The starting design was an antibody Fv directed at a cupin type-2 domain-containing protein from Pseudomonadota. All structures and binding effects reported here were predicted; none were measured.

Target sequence: MLKFYPRAFPDPGVTRQVLSERPELMVVSFSFEEGAEGKLHDHPHIQSTYVKAGRFRFQVADETFDVGPGDSFVIPSGARHGCVCLEQGELIDTFTPRRDDFLQGA

Starting design: VH: EVQLVESGGGLVQPGGSLRLSCAASGYTYNNYAIHWVRQAPGKGLEWVGMIVPRDGATRFNPNFKDRFTISADTSKNTAYLQMNSLRAEDTAVYYCATRGGLPLTFAYWGQGTLVTVSS VL: DIQMTQSPSSLSASVGDRVTITCKSSQSLYSEFLDINKLAWYQQKPGKAPKLLIYWASKLQSGVPSRFSGSGSGTDFTLTISSLQPEDFATYYCQQYYDEPATFGQGTKVEIK

Predicted complex (target, then binder):
């Protein structure tokens, strides 16, 4: 049975929605308007990012690189990372373990 | 040629309700947020909230929580601001606006529609 | 919320004058990743919608005369009109778009002397 999660707005021009989750694994959609920034941050969760649409510039630790539809990469635990949307798009992020902070109202 | 046209303003009594419309043309409507910004007479600008028409996602300035809602009809390229429990301090010109390539910057504005809340 | 404070609230000037308006934010608007400041400036004439002049604190919007310029970083920003023209008598607003909600300065009215 599909479960539908509420939308959240972590940064200007960025919409987050959990798609599926269990304690070990979470899949999340992030929709970006062109020019929107996912501000630099870190977390202990391992993150796999898949570009569903658009074009993005990422910084992961000391590396900066551009990605487009179909590209995927892993952000290790604790690595600082952020992005900017170069062409309106959507990222599908998978986290292990689950981001419990995405399941709380505030 | 992005164009935004507001309508639905007018005189309303305190406690009343009013729905404003923002008709949009000249760009890909479904992909960009439509924002509402108001300006009380002789006062500055205040962001009310926004909607992304493609998925209906909305965000509000906390000052308007529970009294205002924003919706969209993508078949008509129109966003709506539903205002309930109106107060005298809600008297303002209400603008809709959209970005010029950056989120929360407002490159394109409608002409505004006046809402007057008075006994 | 990020508070935006403009100075002065109003000023009187003559055509040809250099005009400077300042804007201070309650926290930094600087994006380390993008190396830009998320600040915009708008012009508004009576009975009209605001018009975007400057974004990224210093980048001129297309179609805006070059006598307008923006500067500053972090929390302190300046709009300059190098040689005031008759059409420049208006109210000017700064706006941050670093975080939601978007917030504006209270405005600076520029009047003809």
């Amino acid at each position: 049975m599909l479960k539908f999660y509420p939308r959240a707005f972590p940064d200007p021009g960025v919409t987050r929605q959990v798609l599926s989750e269990r304690p070990e694994l979470m899949v999340v959609s992030f929709s970006f308007e062109e020019g929107a920034e996912g501000k630099l941050h870190d977390h202990p969760h391992i993150q796999s990012t898949y570009v569903k649409a658009g074009r993005f510039r990422f910084q992961v630790a000391d590396e900066t690189f551009d990605v487009g539809p179909g590209d995927s990469f892993v952000i290790p635990s604790g690595a600082r990372h952020g992005c900017v949307c170069l062409e309106q798009g959507e990222l599908i992020d998978t986290f292990t373990p689950r981001r419990d902070d995405f399941l709380q109202g505030a | 040629e992005v164009q935004l046209v507001e309508s639905g303003g007018g005189l309303v009594q305190p406690g009343g309700s009013l729905r404003l419309s923002c008709a949009a043309s000249g760009y890909t409507y479904n992909n960009y947020a439509i924002h509402w910004v108001r300006q009380a007479p002789g006062k500055g600008l205040e962001w009310v909230g926004m909607i992304v028409p493609r998925d209906g996602a909305t965000r509000f300035n906390p000052n308007f929580k529970d009294r205002f809602t924003i919706s969209a009809d993508t078949s008509k390229n129109t966003a709506y601001l539903q205002m309930n429990s109106l107060r005298a301090e809600d008297t303002a010109v209400y603008y809709c606006a959209t970005r010029g390539g950056l989120p929360l910057t407002f490159a394109y504005w409608g002409q505004g529609t006046l809402v007057t809340v008075s006994s | 919320d990020i508070q935006m404070t403009q100075s002065p609230s109003s000023l009187s000037a003559s055509v040809g004058d250099r005009v400077t308006i300042t804007c201070k934010s309650s926290q930094s608007l600087y994006s380390e990743f993008l190396d830009i400041n998320k600040l915009a400036w708008y012009q508004q004439k009576p009975g009209k919608a605001p018009k975007l002049l400057i974004y990224w604190a210093s980048k001129l919007q297309s179609g805006v005369p070059s006598r307008f310029s923006g500067s500053g970083s972090g929390t302190d920003f300046t709009l300059t009109i190098s040689s005031l023209q008759p059409e420049d008598f208006a109210t000017y607003y700064c706006q941050q778009y670093y975080d939601e909600p978007a917030t504006f300065g209270q405005g600076t009215k520029v009047e003809i002397k």

Residues are numbered sequentially along each chain. The heavy chain covered a target loop containing Arg7, Phe9 and Pro12, and heavy-chain Arg99 formed a salt bridge with target Glu33. The light chain held target Glu37 and Lys39 through polar contacts and laid its Phe33 against the strands bearing target Phe58 and Val84.

## Heavy-chain Leu102 and light-chain Tyr98

The first mutant combined heavy-chain Leu102 to Lys with light-chain Tyr98 to Phe. The leucine had grazed target Glu34 and Gly35, while the tyrosine lay against target Lys39 and hydrogen-bonded to it through the backbone. Predicted affinity following these edits turned out essentially unchanged, and the starting sequence remained the working design. Phe98 kept both interactions, suggesting that the hydroxyl was dispensable.

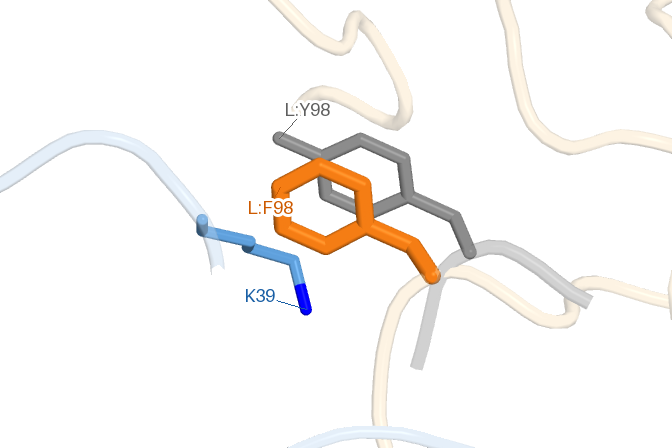
Light-chain Tyr98 (gray) to Phe (orange), beside target Lys39 (blue). Each close-up shows one of several predicted models, with close polar atoms joined by dashes; the description keeps to bonds found in a majority of the models.

## Light-chain Ser31

Light-chain Ser31 to Arg replaced a hydrogen-bonding partner of target Glu37. Modelled binding after the edit was far weaker, and it was discarded. No reliable pose emerged; arginine may have been too long for the site, or repelled by target Lys39.

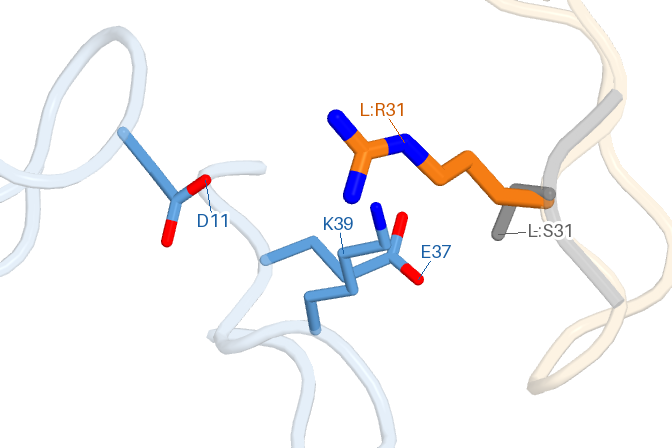
Light-chain Ser31 to Arg, with target Asp11, Glu37 and Lys39.

## Heavy-chain Pro103

Heavy-chain Pro103 to Tyr altered a residue nestled against target Pro12, Gly13, Gly35 and Ala36. With this edit, engagement was predicted to be roughly preserved, and the working design stood. Tyrosine found no stable contact, so the contacts did not explain this tolerance.

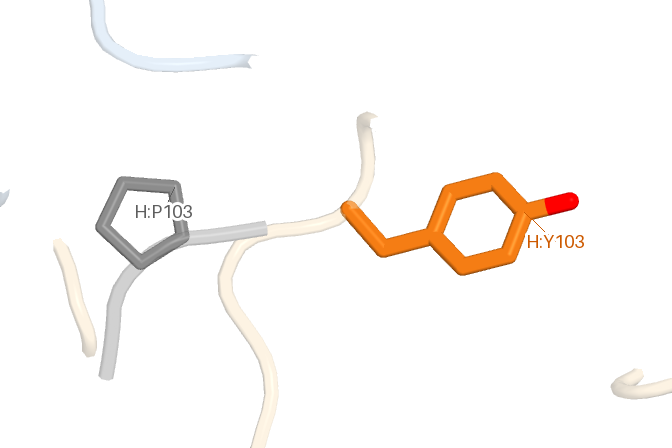
Heavy-chain Pro103 to Tyr, with the old binder laid onto the new pose and no target residue near enough to draw.

## Heavy-chain Leu102

Heavy-chain Leu102 to Arg changed the residue skimming target Glu34 and Gly35. All told, the mutant was computed to bind about as well as the working design and was not retained. Arginine remained just as peripheral, apparently gaining little from the nearby glutamate.

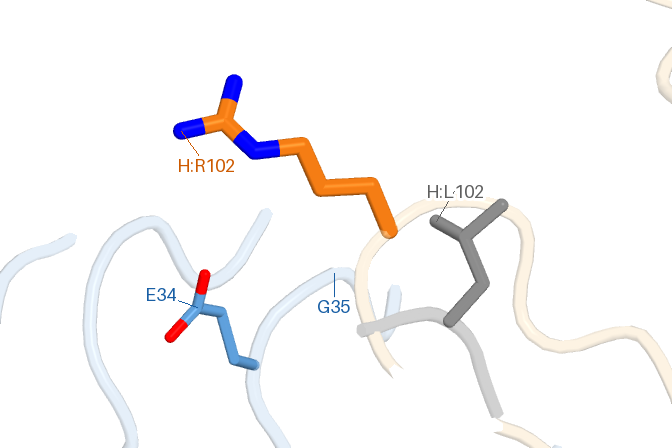
Heavy-chain Leu102 to Arg, with target Glu34 and Gly35.

## Light-chain Tyr98

Light-chain Tyr98 to Pro removed the aromatic residue beside target Lys39. Predicted affinity turned out much lower, and tyrosine stayed. The complex could not be modelled with confidence, perhaps because proline distorted the backbone that had hydrogen-bonded to the lysine.

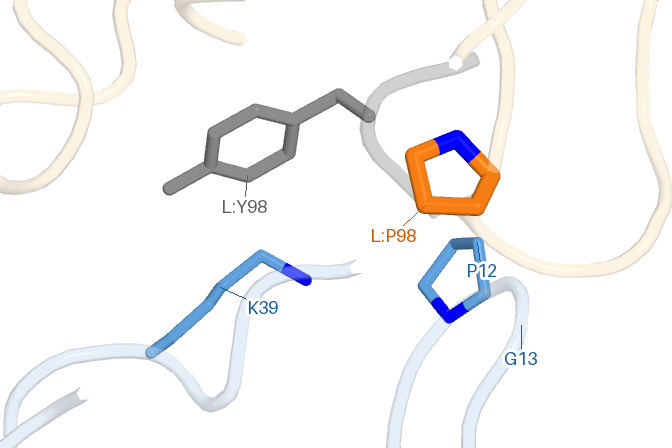
Light-chain Tyr98 to Pro, laid onto the earlier pose, with target Pro12, Gly13 and Lys39.

## Light-chain Lys38

Light-chain Lys38 to Phe replaced the salt-bridge partner of target Glu37. Computed binding afterwards was far weaker, and the edit was dropped. The pose was uncertain, but a nonpolar ring would presumably have left the carboxylate without its countercharge.

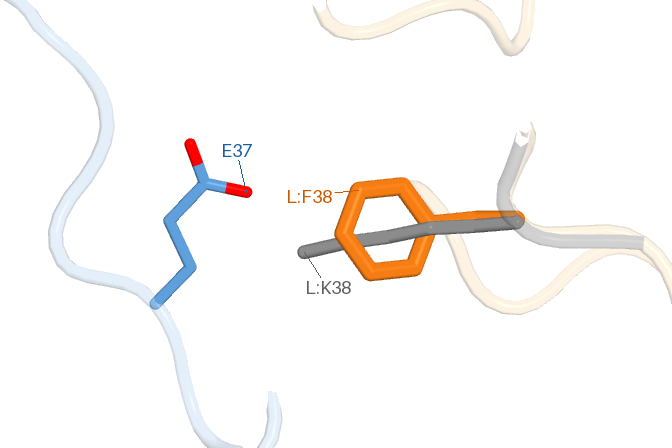
Light-chain Lys38 to Phe, laid onto the earlier pose, with target Glu37.

## Heavy-chain Asn31 and Ala57

Heavy-chain Asn31 to Ile accompanied heavy-chain Ala57 to Arg. The asparagine had hydrogen-bonded to target Gln88, and the alanine touched target Phe9. With both edits, engagement was predicted to be severely impaired, and neither was kept. No dependable pose resulted. Lost hydrogen bonding or a bulky cation near target Arg7 could have been responsible.

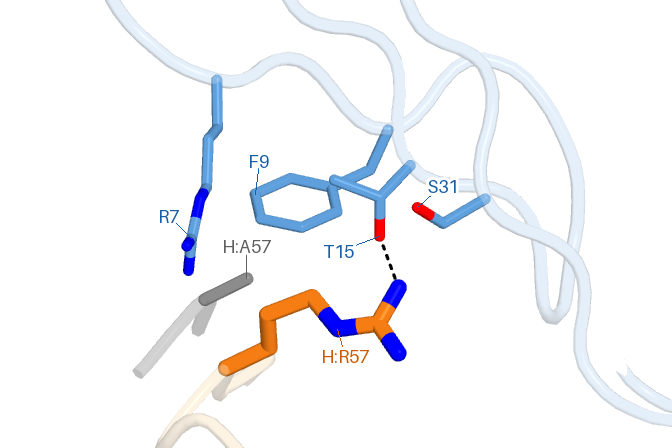
Heavy-chain Ala57 to Arg, with target Arg7, Phe9, Thr15 and Ser31.

## Light-chain Phe33 and Leu34

Light-chain Phe33 to Ser was paired with light-chain Leu34 to Ile. The ring had covered a target patch including Leu40, Arg57, Phe58, Gln59 and Val84, while the leucine met target Glu37 and Val84. Overall, the mutant was predicted to bind far more weakly and was set aside. Its placement was unresolved. Losing the broad aromatic contact was a plausible cause, although the edits were not separated.

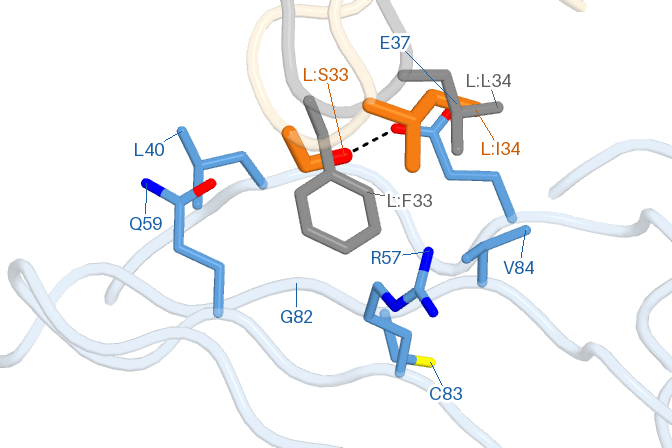
Light-chain Phe33 to Ser and Leu34 to Ile, with target residues including Glu37, Leu40, Arg57 and Val84.

## Heavy-chain Asp55 and Leu104

Heavy-chain Asp55 to Trp came with heavy-chain Leu104 to Phe. The aspartate had held target Arg7 by a salt bridge and a backbone hydrogen bond, and the leucine rested on target Pro12. Predicted affinity turned out much higher, and this mutant became the working design. Trp55 gave up the polar bonds but spread across target Arg7, Thr15 and Ser31, while Phe104 stayed on Pro12. Heavy-chain Ala57 also reached Arg7. Broader packing probably outweighed the lost bonds, though this mutant alone could not apportion the credit.

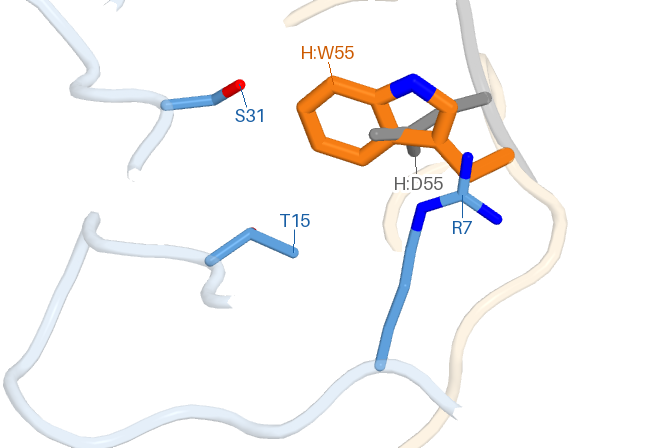
Heavy-chain Asp55 to Trp, with target Arg7, Thr15 and Ser31.

## Heavy-chain Asn31 and light-chain Tyr98

Heavy-chain Asn31 to Gln and light-chain Tyr98 to Arg changed the partners of target Gln88 and Lys39, respectively. Modelled binding after these edits was far weaker, and both were discarded. No trustworthy pose was obtained. Arginine may have repelled Lys39, but an effect of the glutamine could not be excluded.

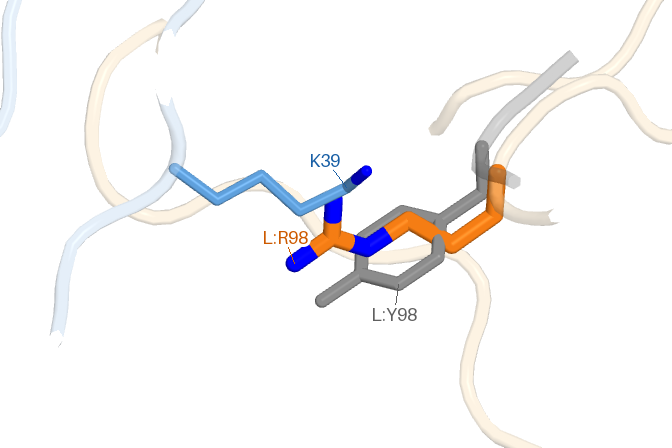
Light-chain Tyr98 to Arg, laid onto the earlier pose, with target Lys39.

## Light-chain Glu32

Light-chain Glu32 to Asp shortened a side chain that, in the working design, touched target Leu40 and formed a salt bridge with target Arg80. With aspartate, engagement was predicted to be greatly impaired, so glutamate stayed. The mutant had no convincing pose. Since charge was conserved, reach seemed to matter.

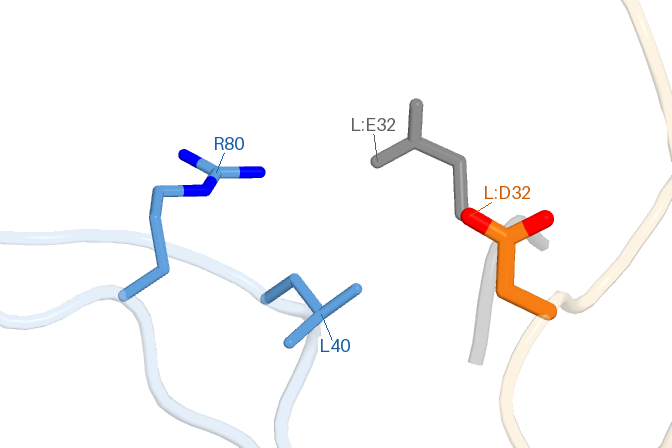
Light-chain Glu32 to Asp, with target Leu40 and Arg80.

## Light-chain Glu100

Light-chain Glu100 to Ser altered a residue that by then only brushed target Phe9, Asp11 and Pro12. All told, the mutant was computed to bind more strongly and became the working design. Serine merely grazed Pro12, so the gain may have come from removing a negative charge near Asp11.

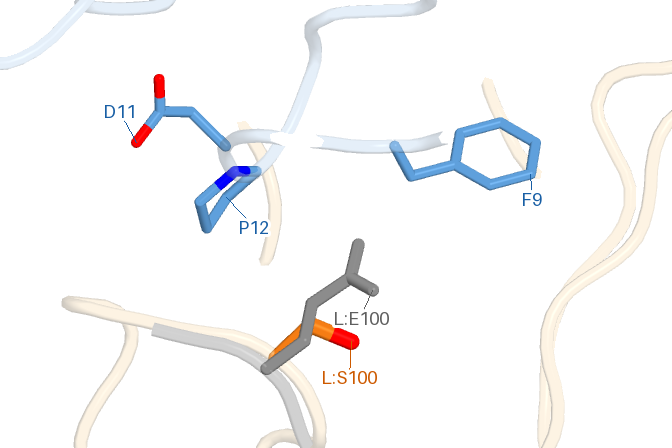
Light-chain Glu100 to Ser, with target Phe9, Asp11 and Pro12.

## Light-chain Lys38 revisited

Light-chain Lys38 to Thr replaced the lysine that lay against target Glu37 and paired with its charge. Predicted affinity turned out lower, and lysine was retained. Threonine made no lasting contact. As with phenylalanine, the missing salt bridge was the likely cost.

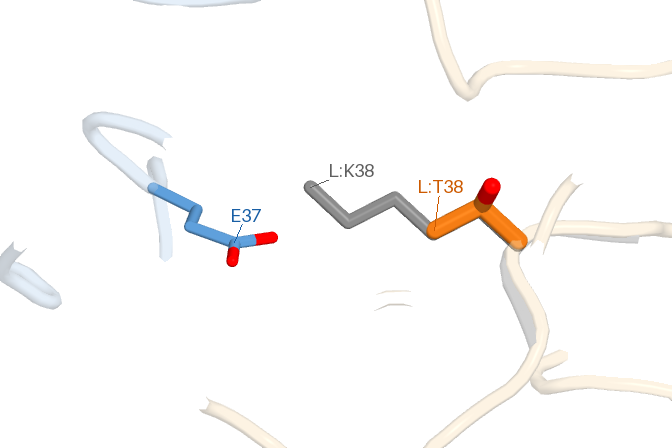
Light-chain Lys38 to Thr, with target Glu37.

## Heavy-chain Asn31

Heavy-chain Asn31 to Arg changed a residue resting against target Gln88. Computed binding afterwards was about the same, and the edit was not adopted. Arginine gained hydrogen bonds to Gln88 and a salt bridge to target Glu34; the contacts did not explain why these brought no benefit.

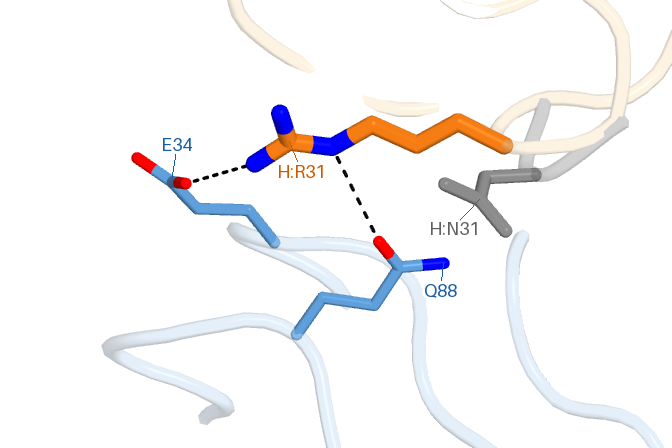
Heavy-chain Asn31 to Arg, with target Glu34 and Gln88.

## Heavy-chain Arg59

Heavy-chain Arg59 to Leu replaced a residue that leaned on target Phe9 and hydrogen-bonded to its backbone. With leucine, engagement was predicted to be enhanced, and the edit entered the working design. Only the packing remained, suggesting that a nonpolar neighbour suited Phe9 better than a charge that was costly to desolvate.

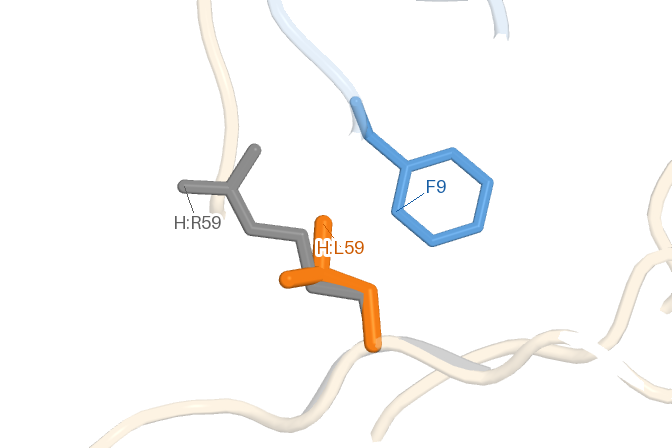
Heavy-chain Arg59 to Leu, with target Phe9.

## Heavy-chain Phe104

Heavy-chain Phe104 to Leu restored the original residue at the contact with target Pro12. On balance, the mutant was predicted to bind about equally well, and phenylalanine stayed. Leucine still met Pro12, implying that the earlier large gain had come mainly from heavy-chain Trp55.

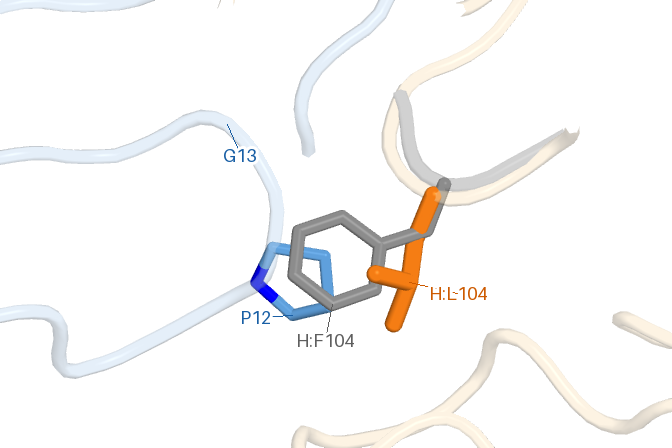
Heavy-chain Phe104 to Leu, with target Pro12 and Gly13.

## Heavy-chain Asn31 revisited

Heavy-chain Asn31 to Phe substituted a ring for the amide touching target Gln88. Predicted affinity turned out much the same, leaving the working design unaltered. Phenylalanine kept that contact, consistent with a permissive position.

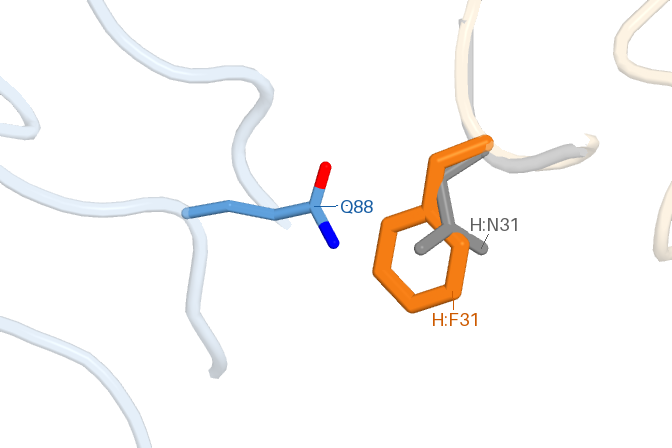
Heavy-chain Asn31 to Phe, with target Gln88.

## The resulting design

The best design carried heavy-chain Asp55 to Trp, Arg59 to Leu and Leu104 to Phe, together with light-chain Glu100 to Ser. It was predicted to bind far more strongly than the starting design, through a confidently modelled interface.

Final design: VH: EVQLVESGGGLVQPGGSLRLSCAASGYTYNNYAIHWVRQAPGKGLEWVGMIVPRWGATLFNPNFKDRFTISADTSKNTAYLQMNSLRAEDTAVYYCATRGGLPFTFAYWGQGTLVTVSS VL: DIQMTQSPSSLSASVGDRVTITCKSSQSLYSEFLDINKLAWYQQKPGKAPKLLIYWASKLQSGVPSRFSGSGSGTDFTLTISSLQPEDFATYYCQQYYDSPATFGQGTKVEIK

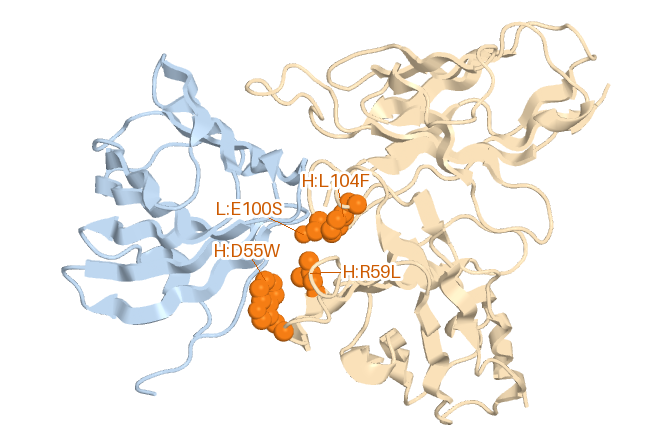
The final complex, with the target pale blue, the binder pale orange and side chains differing from the start as orange spheres.

On the heavy chain, the predictions favored nonpolar packing: a large aromatic at position 55 against target Arg7, Thr15 and Ser31, leucine at 59 against target Phe9, and leucine or phenylalanine at 104 against target Pro12. Heavy-chain positions 31, 102 and 103 tolerated single edits without benefit. Heavy-chain Arg99 retained its salt bridge to target Glu33 but was never varied.

On the light chain, they favored a small Ser31 and a cationic Lys38 facing target Glu37, the full length of Glu32 beside target Leu40, an aromatic at 98 beside target Lys39, and a small neutral residue at 100. Light-chain Phe33 probably anchored the strand surface, though it was changed only together with Leu34. The predictions argued against arginine at light-chain 31, proline and possibly arginine at light-chain 98, and any loss of the charge pair with target Glu37.